# A helical minibinder on the exposed phenylalanine of peroxiredoxin

A phenylalanine side chain projects from a helix of peroxiredoxin, the target, and offers a hydrophobic ring in the middle of a surface of loops, strands and charged groups. The binder is an 87-residue helical miniprotein that lays its first two helices across this site. All structures and effects described here come from a prediction model rather than from measurement, so real binding may differ.

Target sequence: MPLIGDDAPSFTAVTTQGIIKFPDDYKGKWVILFSHPADFTPVCTTEFMTFASMQEEFRSMNTELIGLSIDSVFSHIAWLKRIEEKIEYKGMKNLEIKFPVIEDLKMDVAKKYGMVQPKASTTQAVRAVFIIDPEAKIRTILYYPQSTGRNMQEIKRIVVALQKNAAEKVATPANWQPGEDVIIPPPSSMEAVKERMGKEEEGKRCLDWFMCLKKDTQK

Starting binder: GFSNASEETVESLIDHFIVFSMNFPGVSDSIYDAIAKELKKYFANAKELDEFHNLTLKKVKDEYGDEKLYQRAKKHSEKILEAWKRQ

Computed backbone of the complex, before any changes:
């Protein structure tokens, strides 16, 4: 089971968009690799439609979506076509799903990523999300049970926070929303503590040496 | 042979088409159209598609020995070829 900070396990896979080689084809981009339990099921359908409705937004954030389940690519094609033709959810209708969906009938990818969890199911993936950075390092892992649909706005919030950290070396506080203050991580030595507390910096406010915040200057 | 797909890719598609045939006795014409459209990313022409289907049917006969499965896969193959030619 991979851990945060690990290299994303590599694979080659058949998808609804052709063959992909992961992570090689995605170097330089953020990736949301997510699994679902089964095609032609209601929770999975609402999740796919919601991700699809946000795909261009994620692309503007240099982020690609890749779906996966233990179903054939032919099942995926059939299911996505039925969603487009028949399904309406929260005002979305006639929605074409354009991100690749991996067929994983042999469970090769799902097992590499800990997506098959025997006490949940031996034949279906859990609702997993892996957020993988442009250097192919795993930065966030979410596992949801079959009964609980995922919150795609929260997944987006996590990507924004990770990108902020990567760009600026800042942390985001509890319940952070983009645009709110960020945390300047504490120093690692007493000399750095003393220097931090003796300097005045624009937009920075420190309540104590370990609690410095600054205004987020970019959204 | 296959000009746009490796042997491993074709073998994977064959296996997954067989599983699809186990689970789906038939689908709508619009779904066959969608499948044909996606298979154009893997096969260069109808001759390659026909070869894929022949390899699939041979595997069903040789390894599964299931006449119902063979007829389903054959029906799907025929419908997909018809959809391919319409595009």
């Amino acid at each position: 089971m991979p851990l945060i900070g690990d290299d994303a396990p590599s694979f080659t896979a058949v998808t609804t968009q052709g063959i992909i080689k992961f992570p090689d084809d995605y170097k330089g981009k953020w990736v949301i690799l997510f699994s679902h339990p089964a095609d032609f099921t209601p929770v999975c359908t609402t999740e796919f439609m919601t991700f699809a409705s946000m795909q261009e937004e994620f692309r503007s954030m240099n982020t690609e979506l890749i779906g996966l389940s233990i179903d054939s690519v032919f099942s995926h094609i059939a299911w996505l076509k039925r969603i487009e033709e028949k399904i309406e959810y929260k005002g979305m209708k006639n929605l074409e799903i354009k991100f690749p969906v991996i067929e994983d009938l042999k469970m090769d990818v799902a097992k590499k990523y800990g997506m098959v969890q025997p006490k949940a199911s031996t034949t279906q993936a859990v609702r997993a999300v892996f957020i993988i950075d442009p250097e192919a390092k795993i930065r966030t892992i979410l596992y949801y049970p079959q009964s609980t649909g995922r919150n795609m706005q929260e997944i987006k919030r996590i990507v924004v926070a990770l990108q902020k950290n990567a760009a600026e070396k800042v942390a985001t506080p509890a319940n952070w929303q983009p645009g709110e203050d960020v945390i300047i991580p504490p120093p690692s030595s007493m000399e750095a503590v003393k220097e931090r507390m003796g300097k005045e910096e624009e937009g920075k406010r420190c309540l104590d040496w370990f609690m410095c915040l600054k205004k987020d200057t970019q959204k | 042979g296959f000009s746009n797909a490796s042997e491993e890719t074709v073998e994977s598609l064959i296996d997954h088409f067989i599983v699809f045939s186990m689970n789906f006795p038939g689908v709508s014409d619009s779904i066959y159209d969608a499948i044909a459209k996606e298979l154009k990313k893997y096969f260069a022409n109808a001759k390659e598609l026909d070869e894929f289907h022949n390899l699939t049917l041979k595997k069903v006969k040789d390894e599964y020995g299931d006449e119902k499965l063979y007829q389903r896969a054959k029906k799907h193959s025929e419908k997909i070829l018809e959809a391919w030619k319409r595009q």

The phenylalanine is target F74, and its helix also carries V73, S75, I77, A78, K81, R82 and E85. Nearby are the target's strand residues V14, I19 and E103, the loop from T15 to G18, and the loop residues F40, S72 and L105. Each design makes one substitution in the binder and is compared with the reference, the best design so far, which at first is the starting binder.

## Around F74 and the neighboring strands

F52M has a neutral predicted effect. Binder F52, on helix 3, only grazes target F74, and methionine makes no lasting contact with the target. Binder I31 also loses its packing on target R82. Neither contact seems to contribute much, and the reference stays as it is.

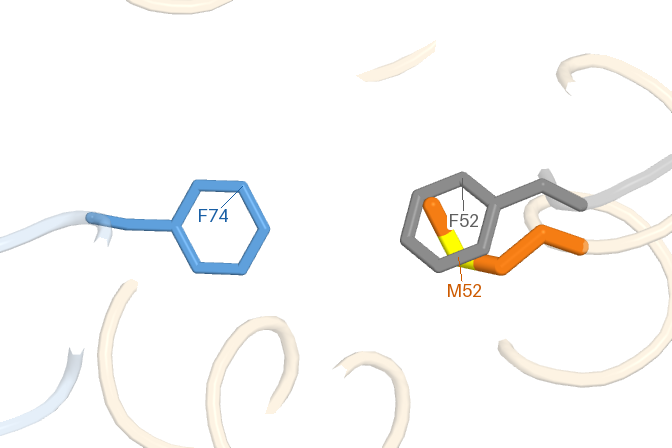
F52M is shown beside target F74, with the old side chain in gray, the new one in orange and the target's residues in blue. Only one of the repeated predictions is pictured each time, with dashes for its possible hydrogen bonds; the description keeps to bonds found in a majority of the models.

A34V is disfavored by the calculation. Binder A34, on helix 2, packs against target K81, whereas the valine design has no reliably predicted pose from which to read contacts. A branched side chain may crowd a spot where a methyl group fits, and valine is also less suited to a helix than alanine.

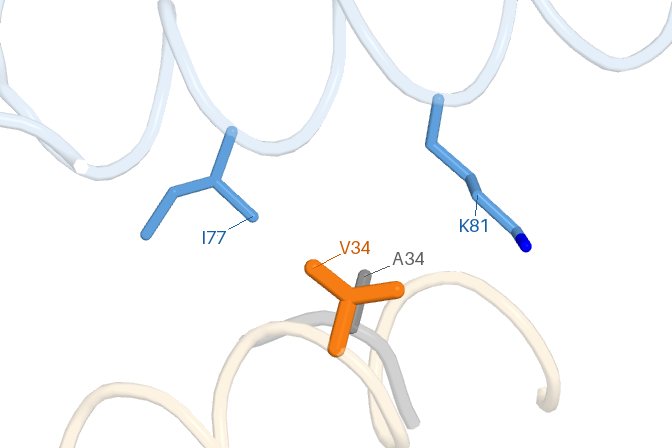
A34V is shown with target I77 and K81.

For T9Y, the predicted effect is negative. The threonine on binder helix 1 rests on target I19, and with tyrosine the model cannot place the binder with confidence. One possibility is that the ring is too large for the space beside this strand.

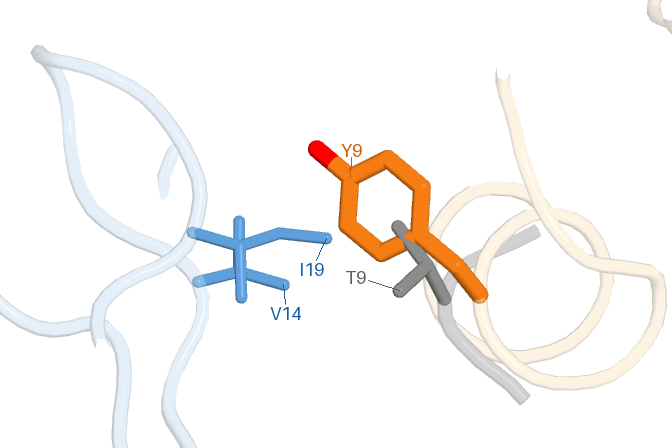
T9Y is shown next to target V14 and I19.

Y42G is strongly disfavored. Binder Y42, on helix 2, packs on target G18 and I19 and hydrogen bonds to the backbone of T15 and G18. The glycine design yields no dependable pose. Glycine removes both the ring and the hydroxyl and tends to loosen helices, so lost packing, lost hydrogen bonds and a less stable helix could all contribute.

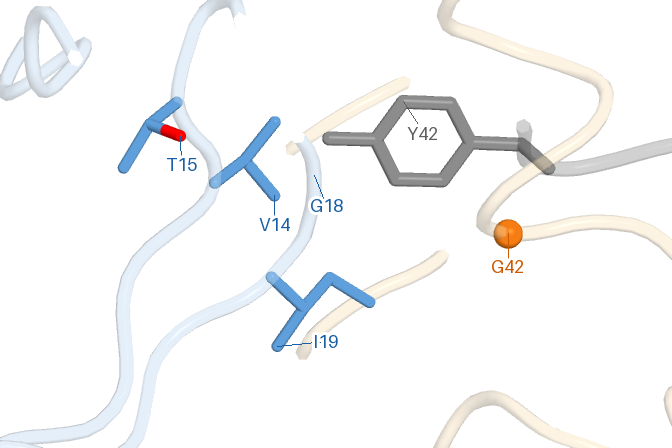
Y42G is shown with target V14, T15, G18 and I19.

L13A has a large negative predicted effect. Leucine on binder helix 1 packs against target F74, and with alanine the arrangement of the complex becomes uncertain. The shorter side chain probably leaves a gap in the hydrophobic surroundings of the ring.

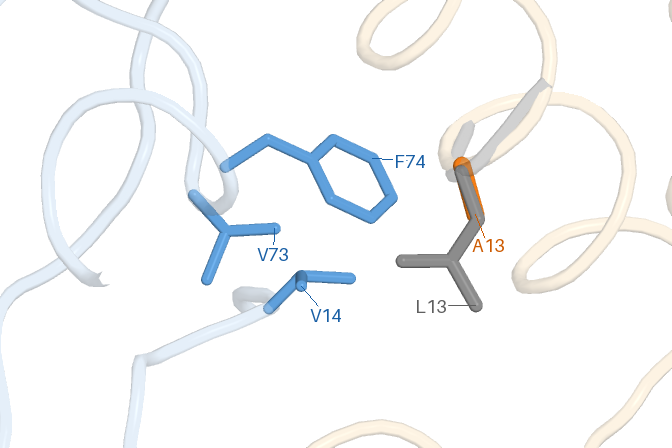
L13A, laid onto the pose of the earlier design, is shown with target V14, V73 and F74.

## The target helix and its flanking loops

With I31T, the calculation shows no clear preference. Isoleucine on binder helix 2 lies against target A78, K81 and R82, while threonine keeps only A78. Contact with the long, flexible lysine and arginine side chains appears to be dispensable here. The reference retains I31.

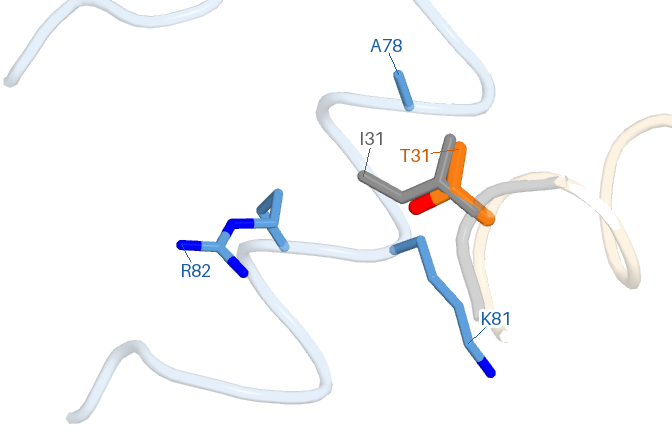
I31T is shown against target A78, K81 and R82.

The predicted effect of F24N is negative. Binder F24 sits in the loop between helices 1 and 2 and packs on target F40. No trustworthy pose emerges for the asparagine design, but a small polar amide is plausibly a poor partner for the aromatic surface that phenylalanine covers.

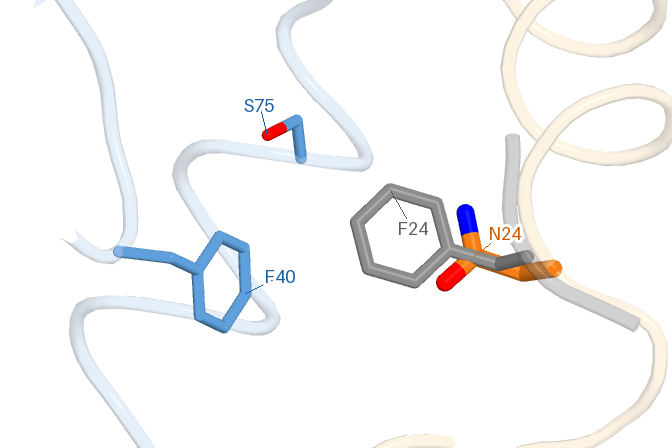
F24N is shown near target F40 and S75.

E38Y is strongly favored by the calculation. Glutamate on binder helix 2 packs only on target I77. Tyrosine keeps that contact, extends across T16, V73 and F74, and hydrogen bonds to the backbone of T15. The chemistry suggests why: a ring suits these largely nonpolar neighbors better than a carboxylate does, and the hydroxyl finds a polar partner in the loop.

Contacts on binder helix 1 shift as well. H16 gains packing on target V14 and V73, and trades its packing on S72 for a backbone hydrogen bond to that residue. Binder S12 loses its hydrogen bond to target E103, and binder L13 eases away from target F74. The E38Y design becomes the reference.

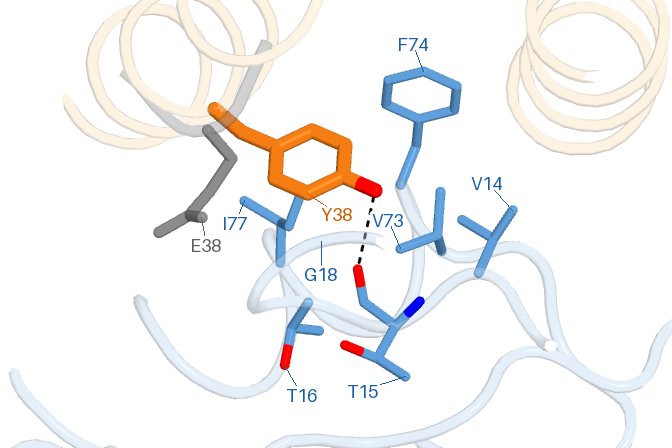
E38Y is shown among target T15, T16, V73, F74 and I77.

The calculation strongly disfavors L13V. In the new reference, binder L13 only brushes target V14, V73 and F74, whereas valine packs on F74, so the contacts do not explain the loss. Together with the alanine result, this suggests that leucine's length and shape matter, perhaps in supporting the binder's own helices.

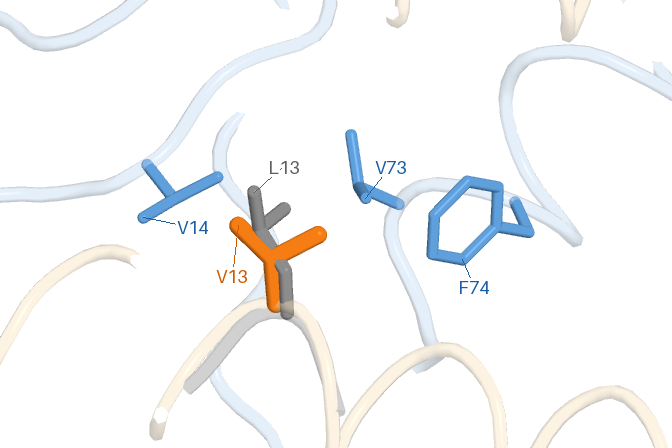
L13V is shown with target V14, V73 and F74.

F24S has a strongly negative predicted effect. Binder F24 now packs on both target F40 and S75, and serine holds no persistent contact with the target. Farther away, binder T9 loses its packing on target I19. As with asparagine, a small polar residue seems unable to secure this loop, and the consequences may spread along helix 1.

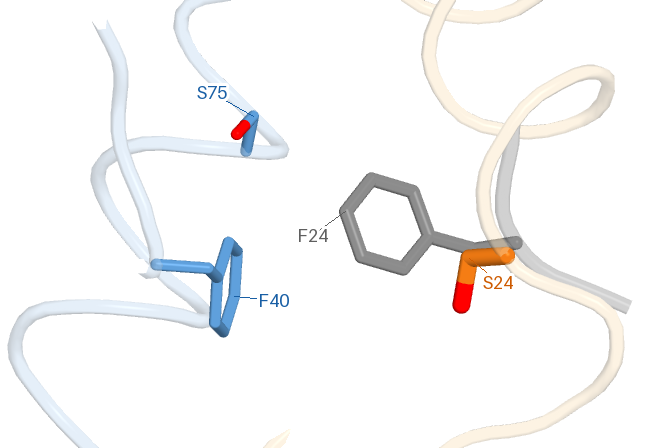
F24S is shown beside target F40 and S75.

For S30I, the predicted effect is large and negative. Serine on binder helix 2 hydrogen bonds to target E85, and the isoleucine design cannot be positioned reliably. Isoleucine has no hydroxyl to donate and would bring nonpolar bulk close to a charged group, either of which could account for the result.

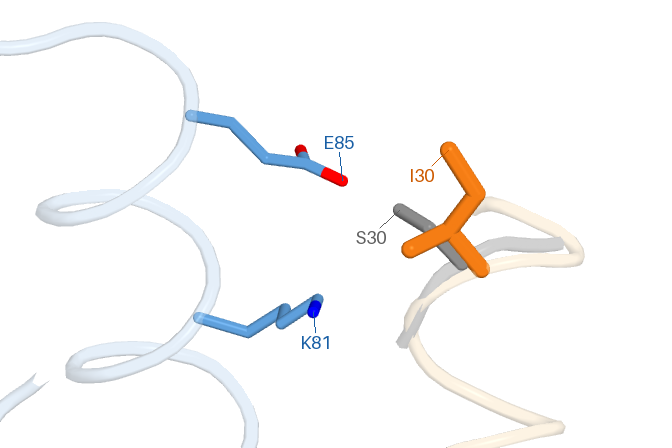
S30I is shown with target K81 and E85.

## Binder helix 1 and its neighbors

F17Y is neither favored nor disfavored. Phenylalanine on binder helix 1 packs against target F74, and tyrosine does the same. The shared ring seems to do the work, while the added hydroxyl finds no partner on the target. F17 stays in the reference.

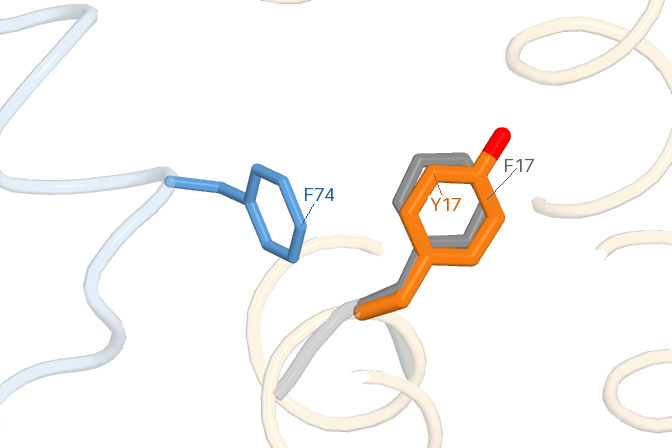
F17Y is shown against target F74.

L13Q is heavily disfavored by the calculation. Glutamine, like leucine, makes only glancing contact with target V14, V73 and F74. The visible change is at binder H16, which loses its packing on target V14 and V73 and its backbone hydrogen bond to S72, and returns to packing on S72. A polar amide may unsettle this hydrophobic part of helix 1. Given the alanine and valine results, position 13 appears to need both leucine's shape and its nonpolar character.

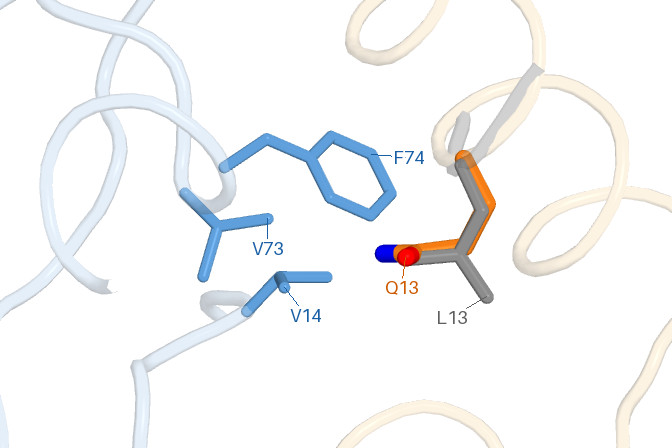
L13Q is shown near target V14, V73 and F74.

The predicted effect of S12I is positive. Binder S12, on helix 1, has been only in light contact with target V14 and E103 since E38Y. Isoleucine packs on V14, and binder Y38 gains packing on target T15. With the serine's hydrogen bond to E103 already gone, there is presumably little to give up in exchange for a hydrophobic contact on the strand. This design, carrying E38Y and S12I, becomes the reference.

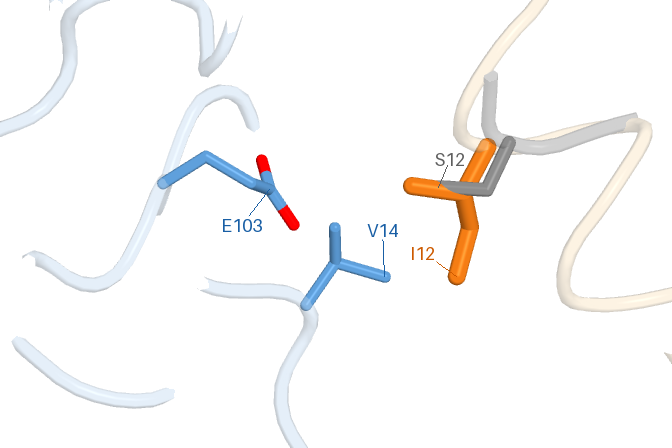
S12I is shown with target V14 and E103.

V19Q makes no appreciable difference in the calculation. Valine on binder helix 1 packs on target L105, and glutamine preserves that contact. Its methylene groups may supply enough nonpolar surface while the amide remains exposed to solvent. The reference keeps V19.

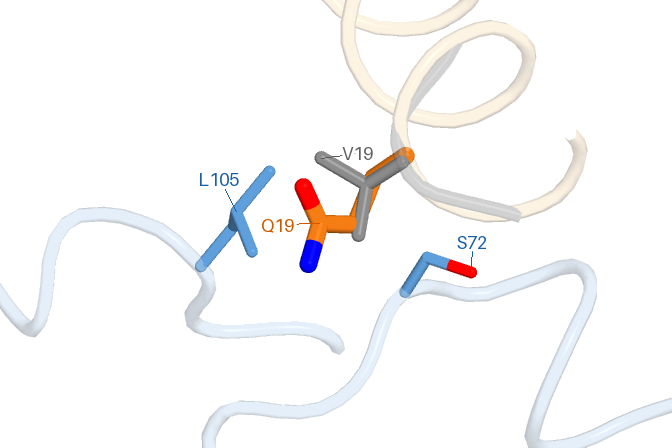
V19Q is shown beside target S72 and L105.

## The loops on either side of F74

Y38N has a large negative predicted effect. Binder Y38 packs on target T15, T16, V73, F74 and I77 and hydrogen bonds to the T15 backbone. Asparagine keeps only the I77 packing and bonds to the T16 backbone instead. Binder Y42 picks up packing on target G18 and a hydrogen bond to the T15 backbone, but these do not compensate. The comparison with both asparagine and glutamate suggests that the ring's broad coverage matters, and that a hydrogen bond to the loop is not enough.

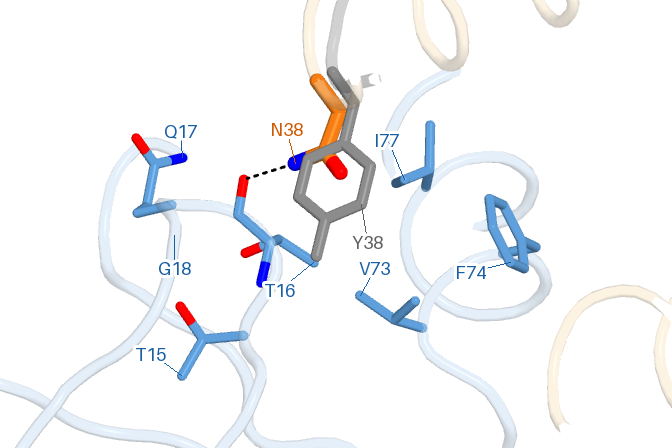
Y38N is shown among target T15, T16, V73, F74 and I77.

For F24L, the predicted effect is neutral. Leucine in the binder loop keeps the packing on target F40 and gives up the contact with S75. Since asparagine and serine are both disfavored here, the position seems to need a sizable hydrophobic side chain, which does not have to be aromatic. F24 remains in the reference.

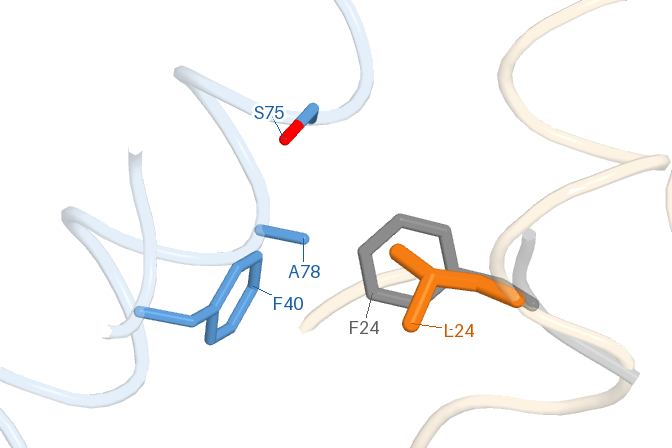
F24L is shown with target F40, S75 and A78.

The calculation strongly favors H16S. Histidine on binder helix 1 packs on target S72, V73, F74, E103 and L105, and hydrogen bonds to E103 and the V73 backbone. Serine keeps those hydrogen bonds and, of the packing, only that on F74. It also bonds to target S72 through both its side chain and its backbone. A small hydroxyl probably fits this polar cluster more closely than an imidazole ring, so better-placed hydrogen bonds may outweigh the lost packing. H16S is carried forward.

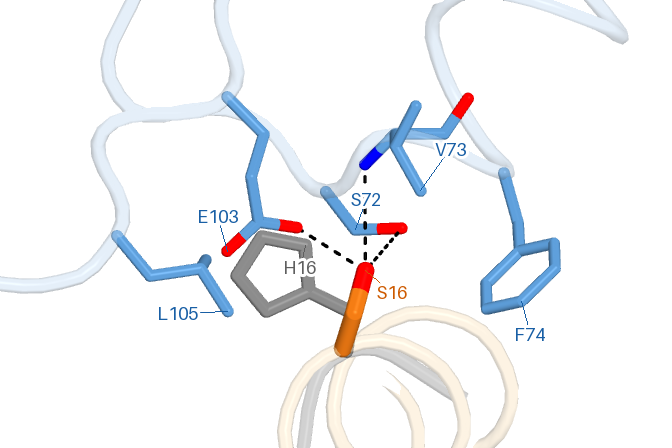
H16S is shown among target S72, V73, F74, E103 and L105.

## What the site asks of a binder

The best design overall combines E38Y, S12I and H16S. The calculation favors it strongly over the starting binder and predicts its interface with confidence.

Best design: GFSNASEETVEILIDSFIVFSMNFPGVSDSIYDAIAKYLKKYFANAKELDEFHNLTLKKVKDEYGDEKLYQRAKKHSEKILEAWKRQ

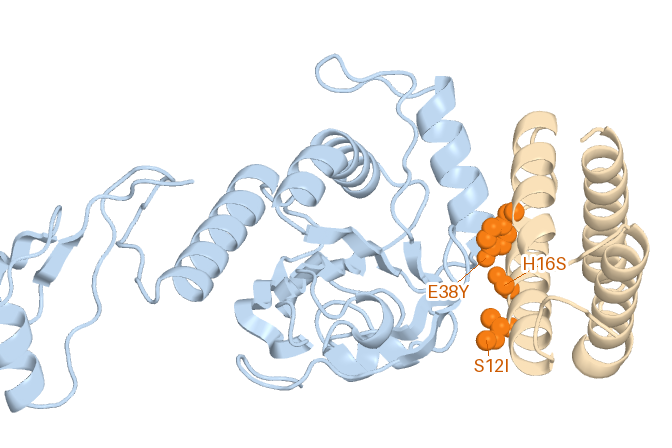
The whole final complex is shown with the target in pale blue, the binder in pale orange and the side chains that differ from the start as orange spheres.

The predictions favor a hydrophobic enclosure around target F74, formed here by binder F17, F20, I35, Y38 and L39, although F20, I35 and L39 are untested. Tyrosine at binder position 38 stands out because it covers target V73, F74 and I77 while reaching the T15 backbone. Leucine is preferred at position 13 despite its light contact with the target. Around this center, the calculation favors isoleucine at position 12 against target V14, phenylalanine or leucine at position 24 against target F40, and tyrosine over glycine at position 42 beside target I19.

The preferred polar residues are small: serine at binder position 16 for target S72, E103 and the V73 backbone, and serine at position 30 for target E85. Binder positions 17, 19, 31 and 52 each accept the one alternative tried. The predictions argue against added bulk at positions 9, 30 and 34, small polar side chains at 24 and 38, and smaller or polar replacements for L13.